# Shaping a minibinder against alkyl hydroperoxide reductase C

The binder covers a surface of loops and a short helix, where two phenylalanines, a valine and a proline lie among polar and charged groups. This surface belongs to alkyl hydroperoxide reductase C from Pseudomonas aeruginosa.

Target sequence: MSLINTQVQPFKVNAFHNGKFIEVTEESLKGKWSVLIFMPAAFTFNCPTEIEDAANNYGEFQKAGAEVYIVTTDTHFSHKVWHETSPAVGKAQFPLIGDPTHQLTNAFGVHIPEEGLALRGTFVINPEGVIKTVEIHSNEIARDVGETVRKLKAAQYTAAHPGEVCPAKWKEGEKTLAPSLDLVGKI

Starting 63-residue binder: RREFRDSPEEQRSIRDELRGVRRMLRRNGGSPRIRRAARQILRDMVEYYGPRAVRRALRALLQ

Co-folded model of the target and the binder:
Amino acid sequence: MSLINTQVQPFKVNAFHNGKFIEVTEESLKGKWSVLIFMPAAFTFNCPTEIEDAANNYGEFQKAGAEVYIVTTDTHFSHKVWHETSPAVGKAQFPLIGDPTHQLTNAFGVHIPEEGLALRGTFVINPEGVIKTVEIHSNEIARDVGETVRKLKAAQYTAAHPGEVCPAKWKEGEKTLAPSLDLVGKI
Amino acid sequence: RREFRDSPEEQRSIRDELRGVRRMLRRNGGSPRIRRAARQILRDMVEYYGPRAVRRALRALLQ
């Protein structure tokens, strides 16, 4: 049912990154935190606003030791031209994955079969390839990538501090809770 | 340096990529900007795969 705490299954796709085509697989996600950001399509109006937001936040992802991957059902050839012709998309320093066979969009439960497009899905994935957070929006509701950074940092913190939980609205540097019977009824 | 193999696996990849271009044009093909982008994508594919492989895949999709 939910993908939370499930292992990313094997996949093999092409992406445009740093002026060249690269291959991305589930093994590419191992050993670091990864954020997959699915979007409906290249050469649209609203997707460049989200890519620009991701580009503006990319420094925060890099400092956190995470990589960002954009996914659409267009090809990596489409993404190369998109990057070359769109000022907003041209700011992207992270891989632009093409999923024309829909293998990723289907595996992550964000495919719109009658459209051949992706919903606006965001997945934070730990270094073992396990999905820790999921956010899915309908196509008319763009995302706030700053919130993705906050959730990534919360996932990283709780991974490093077993038994602690990040309370509501937690931001890096704030206090956490260690659940115990002594806390019941005091918070 | 890449050689033009035109294998069954390569033909499948080219068809998938052409389907992606077709979807792009169906959504927005009235836009001159989008048509120019589609032409550039096709030129890049021809450079990568070779003209004969791309033509064969295109014929298969139009059947």

All structures and binding outcomes here come from computation, and none is measured. Each candidate mutates the template, meaning the best binder so far, which is replaced only where stated.

## What does I to D at position 41 do?

It is predicted to be severely damaging. In the binder's second helix, I41 rests against target F77, S78 and V81; with aspartate, no reliable binding arrangement emerges. Burying a charge beside these largely nonpolar neighbours is probably costly.

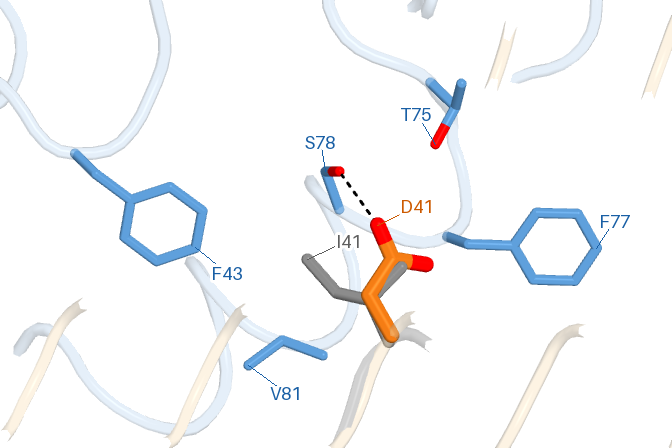
I to D at position 41, with the old side chain gray, the new one orange, and target F77, S78 and V81 blue. Here and below, any dashes link polar atoms that lie close in one sampled model; the discussion ignores those that don't recur across predictions.

## What follows from D to V at position 16, R to T at 23, R to N at 33 and Y to T at 49?

The prediction is strongly damaging. Position 16 keeps target P100 but loses T101, while the other three lose steady contact, including R23's hydrogen bond to the target T73 backbone and Y49's packing against target F77. Binder R27's salt bridge to target D74 also goes. Any of these losses could contribute.

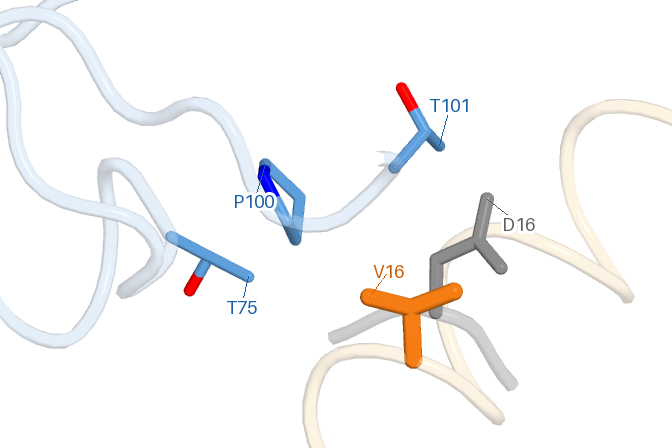
D to V at position 16, beside target P100 and T101.

## How do D to R at position 16, G to A at 30 and D to E at 44 fare?

Together they are predicted to be damaging. Binder R16 loses target P100, and loop position 30 stays out of contact. Binder E44 retains the salt bridge to target K80 but leaves F77 and approaches E84, whose like charge may repel it.

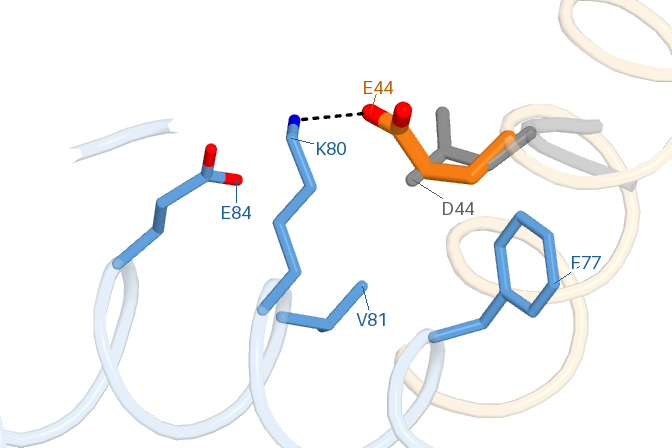
D to E at position 44, with target F77, K80 and E84.

## What about E to R at position 3, G to A at 20, Q to R at 40 and I to D at 41?

This candidate is predicted to be highly damaging, with no dependable placement. In the template, position 3 makes no steady contact, G20 grazes target D74, and Q40 and I41 meet target V81. Aspartate at 41, disruptive alone, could suffice to explain this.

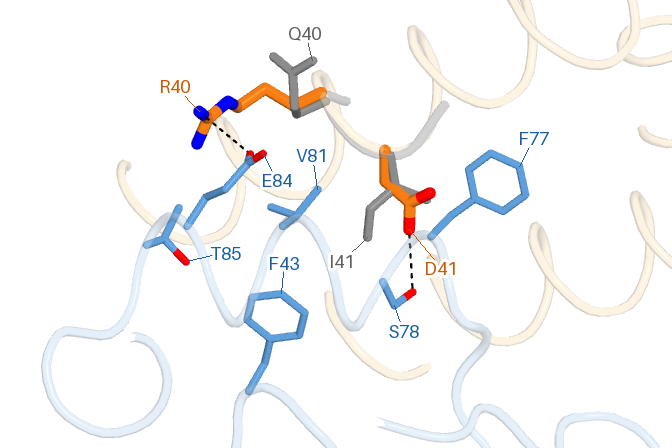
I to D at position 41 and Q to R at 40, with target F77, S78 and V81.

## What comes of D to A at position 16 and D to L at 44?

The pair is predicted to be advantageous and enters the template. Binder A16 keeps target P100 and T101. L44 gives up the salt bridge to target K80, instead lying against that lysine as well as F77, and binder R23 gains a backbone hydrogen bond at target G116. Nonpolar side chains plausibly suit these proline and phenylalanine rings, though neither mutation is tested alone.

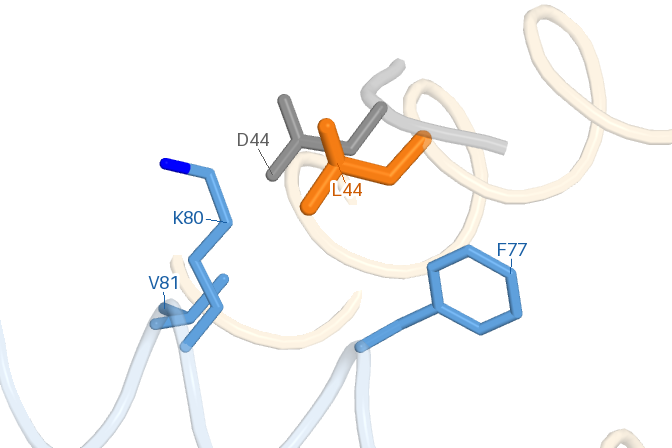
D to L at position 44, beside target F77 and K80.

## How does L to E at position 44 compare?

Glutamate is predicted to be damaging. It keeps leucine's contacts with target F77 and K80 and adds a salt bridge to K80. That bridge apparently cannot repay the cost of drawing a charge out of water beside an aromatic ring.

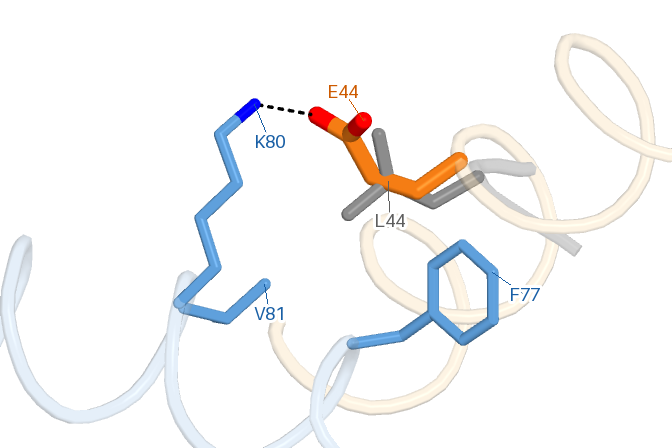
L to E at position 44, beside target F77 and K80.

## What happens with N to I at position 28, I to V at 41, L to V at 44 and Y to V at 49?

A heavily damaging effect is predicted. Position 28 still skims target F43, but V41 loses it. Binder V44 trades target F77 for F21, and V49 only brushes F77. The shorter valines probably leave target F43 and F77 less well covered.

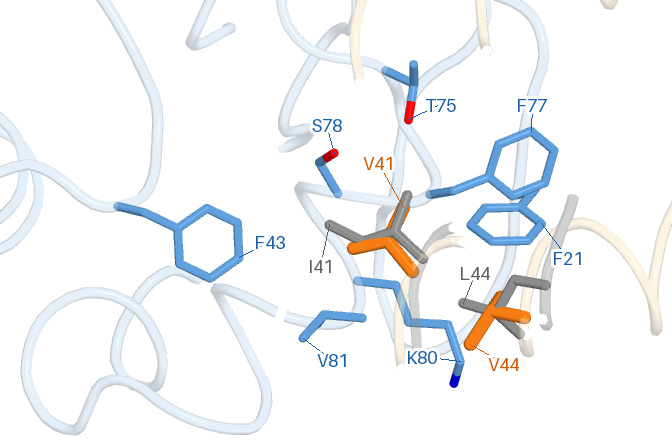
I to V at position 41 and L to V at 44, with target F21, F43 and F77.

## Where do D to L at position 6, R to E at 33 and I to A at 41 lead?

They are predicted to be slightly advantageous, and all three carry forward. Binder L6 and E33 make no steady contact, while A41 keeps only target F77 of isoleucine's partners. Elsewhere, binder E9 gains a salt bridge to target K12. Position 41 can evidently be small, but the source of the gain is unclear.

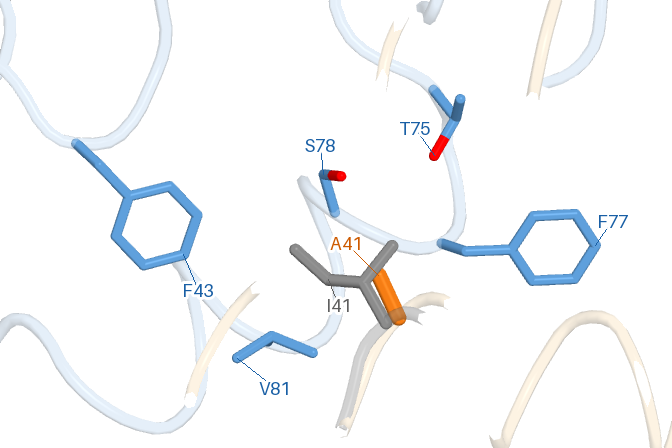
I to A at position 41, with target F43, F77, S78 and V81.

## What is the effect of A to T at position 16?

It is predicted to be very damaging. In the first helix, A16 sits against target P100 and T101; with threonine, the binder cannot be placed confidently. The contacts do not explain so large an effect.

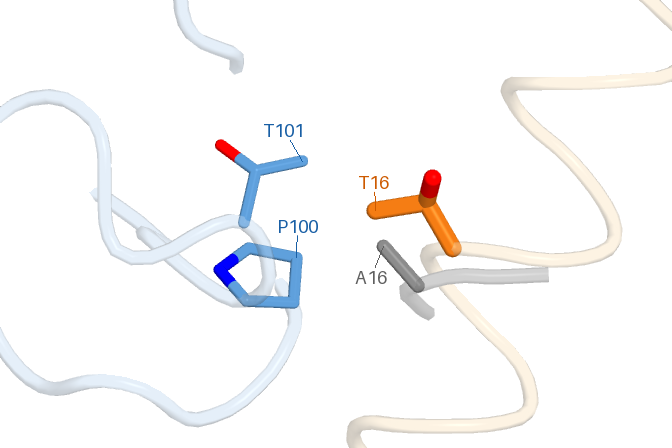
A to T at position 16, beside target P100 and T101.

## What does G to A at position 20 change?

Alanine is predicted to be advantageous and joins the template. Glycine scarcely reaches target T73 and P100, whereas alanine settles against P100, as binder E17 now does too. The added methyl group probably fills a small gap and may steady the first helix.

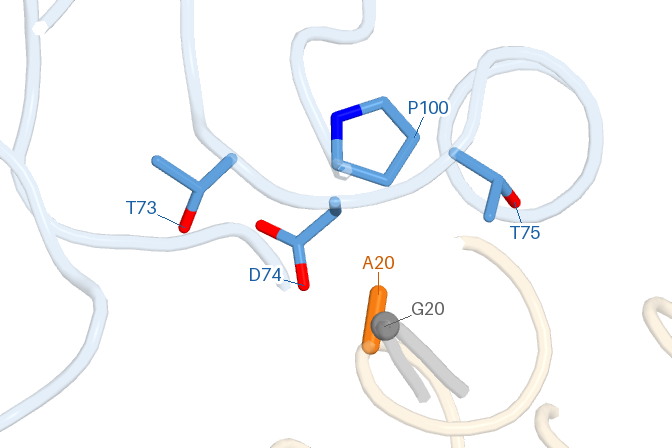
G to A at position 20, with target T73 and P100.

## How do R to E at position 22 and N to Q at 28 turn out?

They are predicted to be tolerated, with essentially no change, so the template stays. Position 22 remains off the interface, and Q28 adds only a glancing touch on target T44 to the existing one on F43.

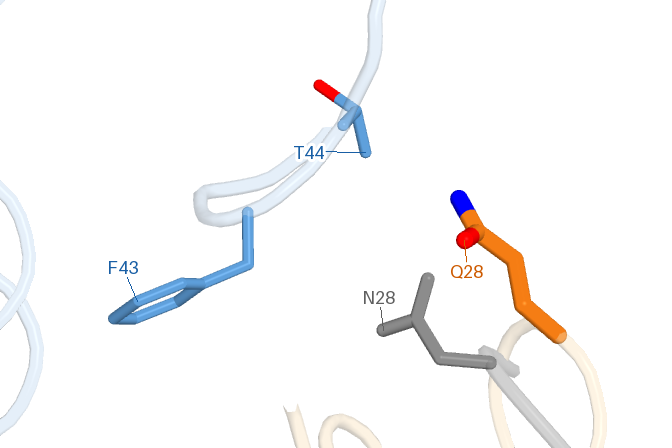
N to Q at position 28, near target F43 and T44.

## What results from E to W at position 17 and R to T at 27?

The pair is predicted to be severely damaging, leaving no trustworthy complex. In the template, E17 lies against target T75 and P100, while R27 bonds to the target A42 backbone and pairs with D74. Tryptophan may crowd its site, and threonine lacks arginine's reach and charge.

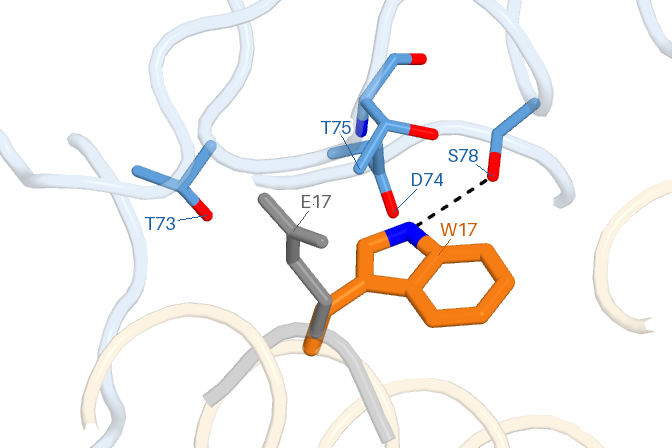
E to W at position 17, with target T73, D74 and T75, the old binder overlaid on the new pose.

## And E to N at position 17 with M to Y at 24?

A strongly damaging outcome is predicted, and the binder's placement becomes uncertain. The mutations may disturb E17's fit against target T75 and P100, M24's flexible fit against target F43, or both.

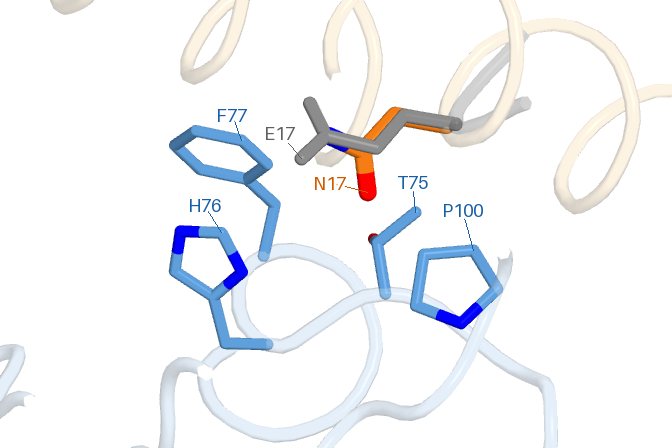
E to N at position 17, with target T75 and P100.

## What do E to D at position 9, M to F at 24, Q to S at 40 and M to A at 45 do?

This set is predicted to be highly damaging, with no convincing bound arrangement. Template E9 has no steady contact, but M24, Q40 and M45 meet target F43, V81 and F77, respectively. A rigid ring and two shortened side chains may spoil that packing.

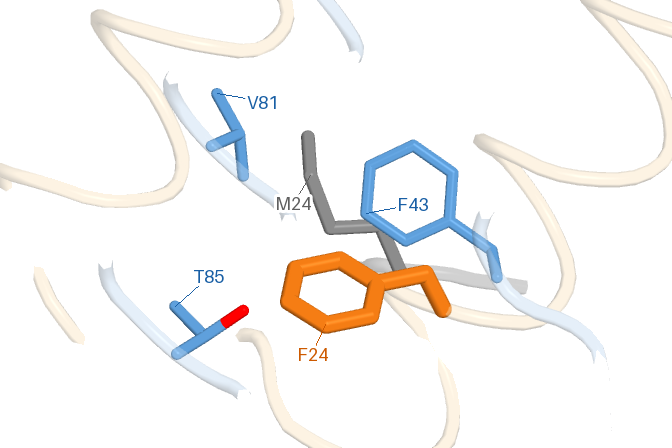
M to F at position 24, with target F43 and V81, the old binder overlaid on the new pose.

## How about A to P at position 16, A to D at 41 and L to N at 44?

The combination is predicted to be damaging. Binder P16 keeps target P100 and T101, and D41 gains hydrogen bonds to target T75 and S78. However, N44 loses target K80, and binder Y48 and Y49 both leave target F77. Lost packing, perhaps with helix strain from proline, seems to outweigh the new bonds.

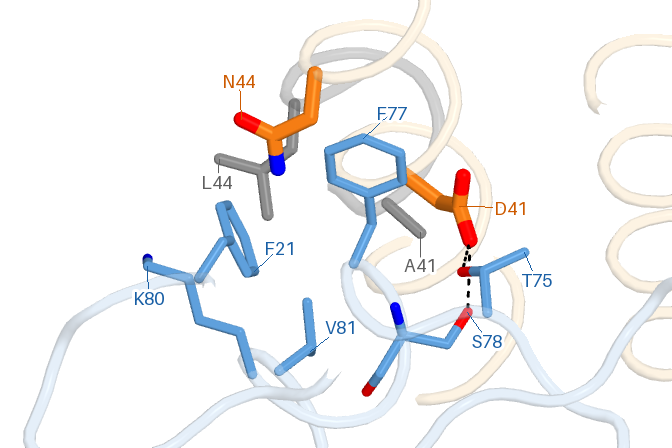
A to D at position 41 and L to N at 44, with target T75, F77, S78 and K80.

## What follows A to Q at position 16, E to H at 17, M to V at 45 and Y to L at 48?

These are predicted to be very damaging, and no reliable placement remains. Template A16 and E17 cover target P100, while M45 and Y48 cover target F77. With both patches altered, the cause cannot be isolated.

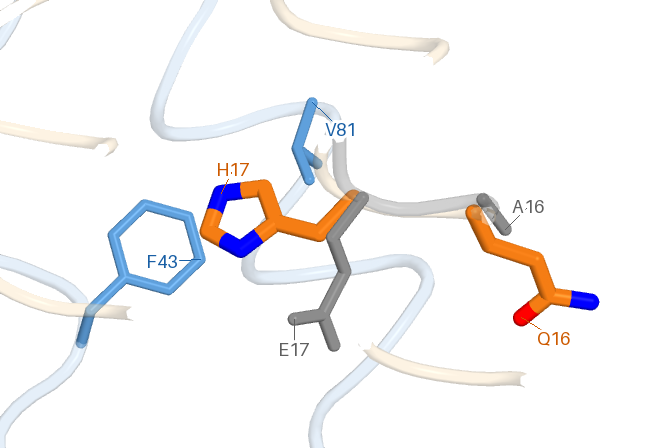
E to H at position 17 and A to Q at 16, with target F43 and V81, the old binder overlaid on the new pose.

## What comes of S to A at position 13, N to Q at 28, L to I at 42 and R to Q at 43?

The candidate is predicted to be slightly advantageous and becomes the template. Where N28 only brushes target F43, Q28 hydrogen-bonds to its backbone; the other three positions make no steady contact. The bond may help, but Q28 does not form it when paired with E22, so credit is uncertain.

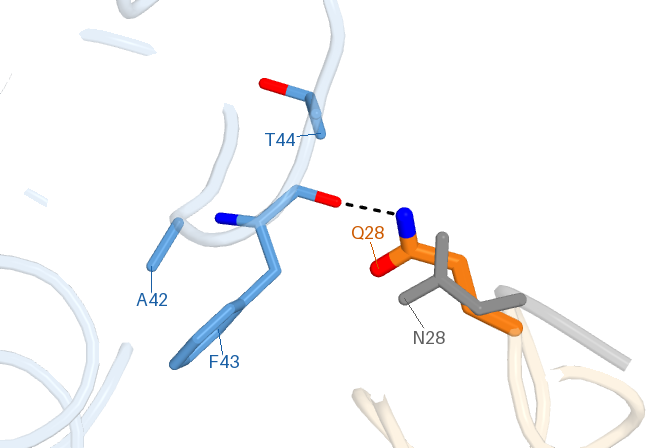
N to Q at position 28, with target A42, F43 and T44.

## The resulting design and what the target wants

That last candidate is the best overall, with predicted binding far better than the start.

Final sequence: RREFRLSPEEQRAIRAELRAVRRMLRRQGGSPEIRRAARQAIQLMVEYYGPRAVRRALRALLQ

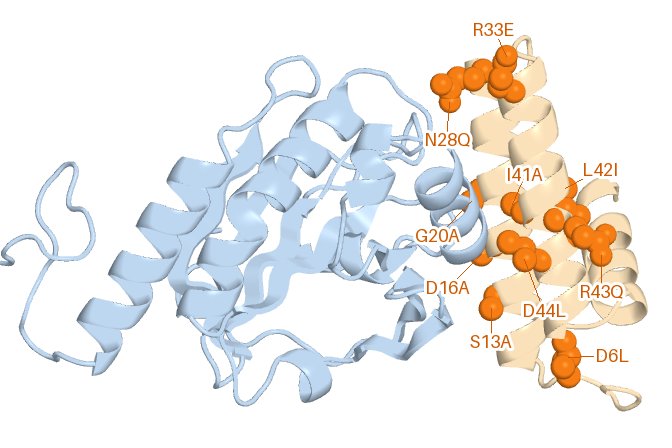
The final complex, with the target pale blue, the binder pale orange and side chains that differ from the start as orange spheres.

The predictions favor nonpolar cover for both target phenylalanines: binder A41, L44, M45, Y48 and Y49 around F77, and binder M24, I34 and A37 against F43. Binder Q40 covers target V81. Beside target P100, they favor small alanines at binder positions 16 and 20, with E17 retained. Long polar side chains complete the interface: binder R23 and Q28 bond to target backbone, and R27 lies against target L117.

The predictions argue against threonine at 16, aspartate at 41, and glutamate in place of leucine at 44, even with its salt bridge. They also disfavor aromatics at 24, replacing E17, and shortening 23, 27, 45, 48 or 49, although that evidence comes only from combined mutations.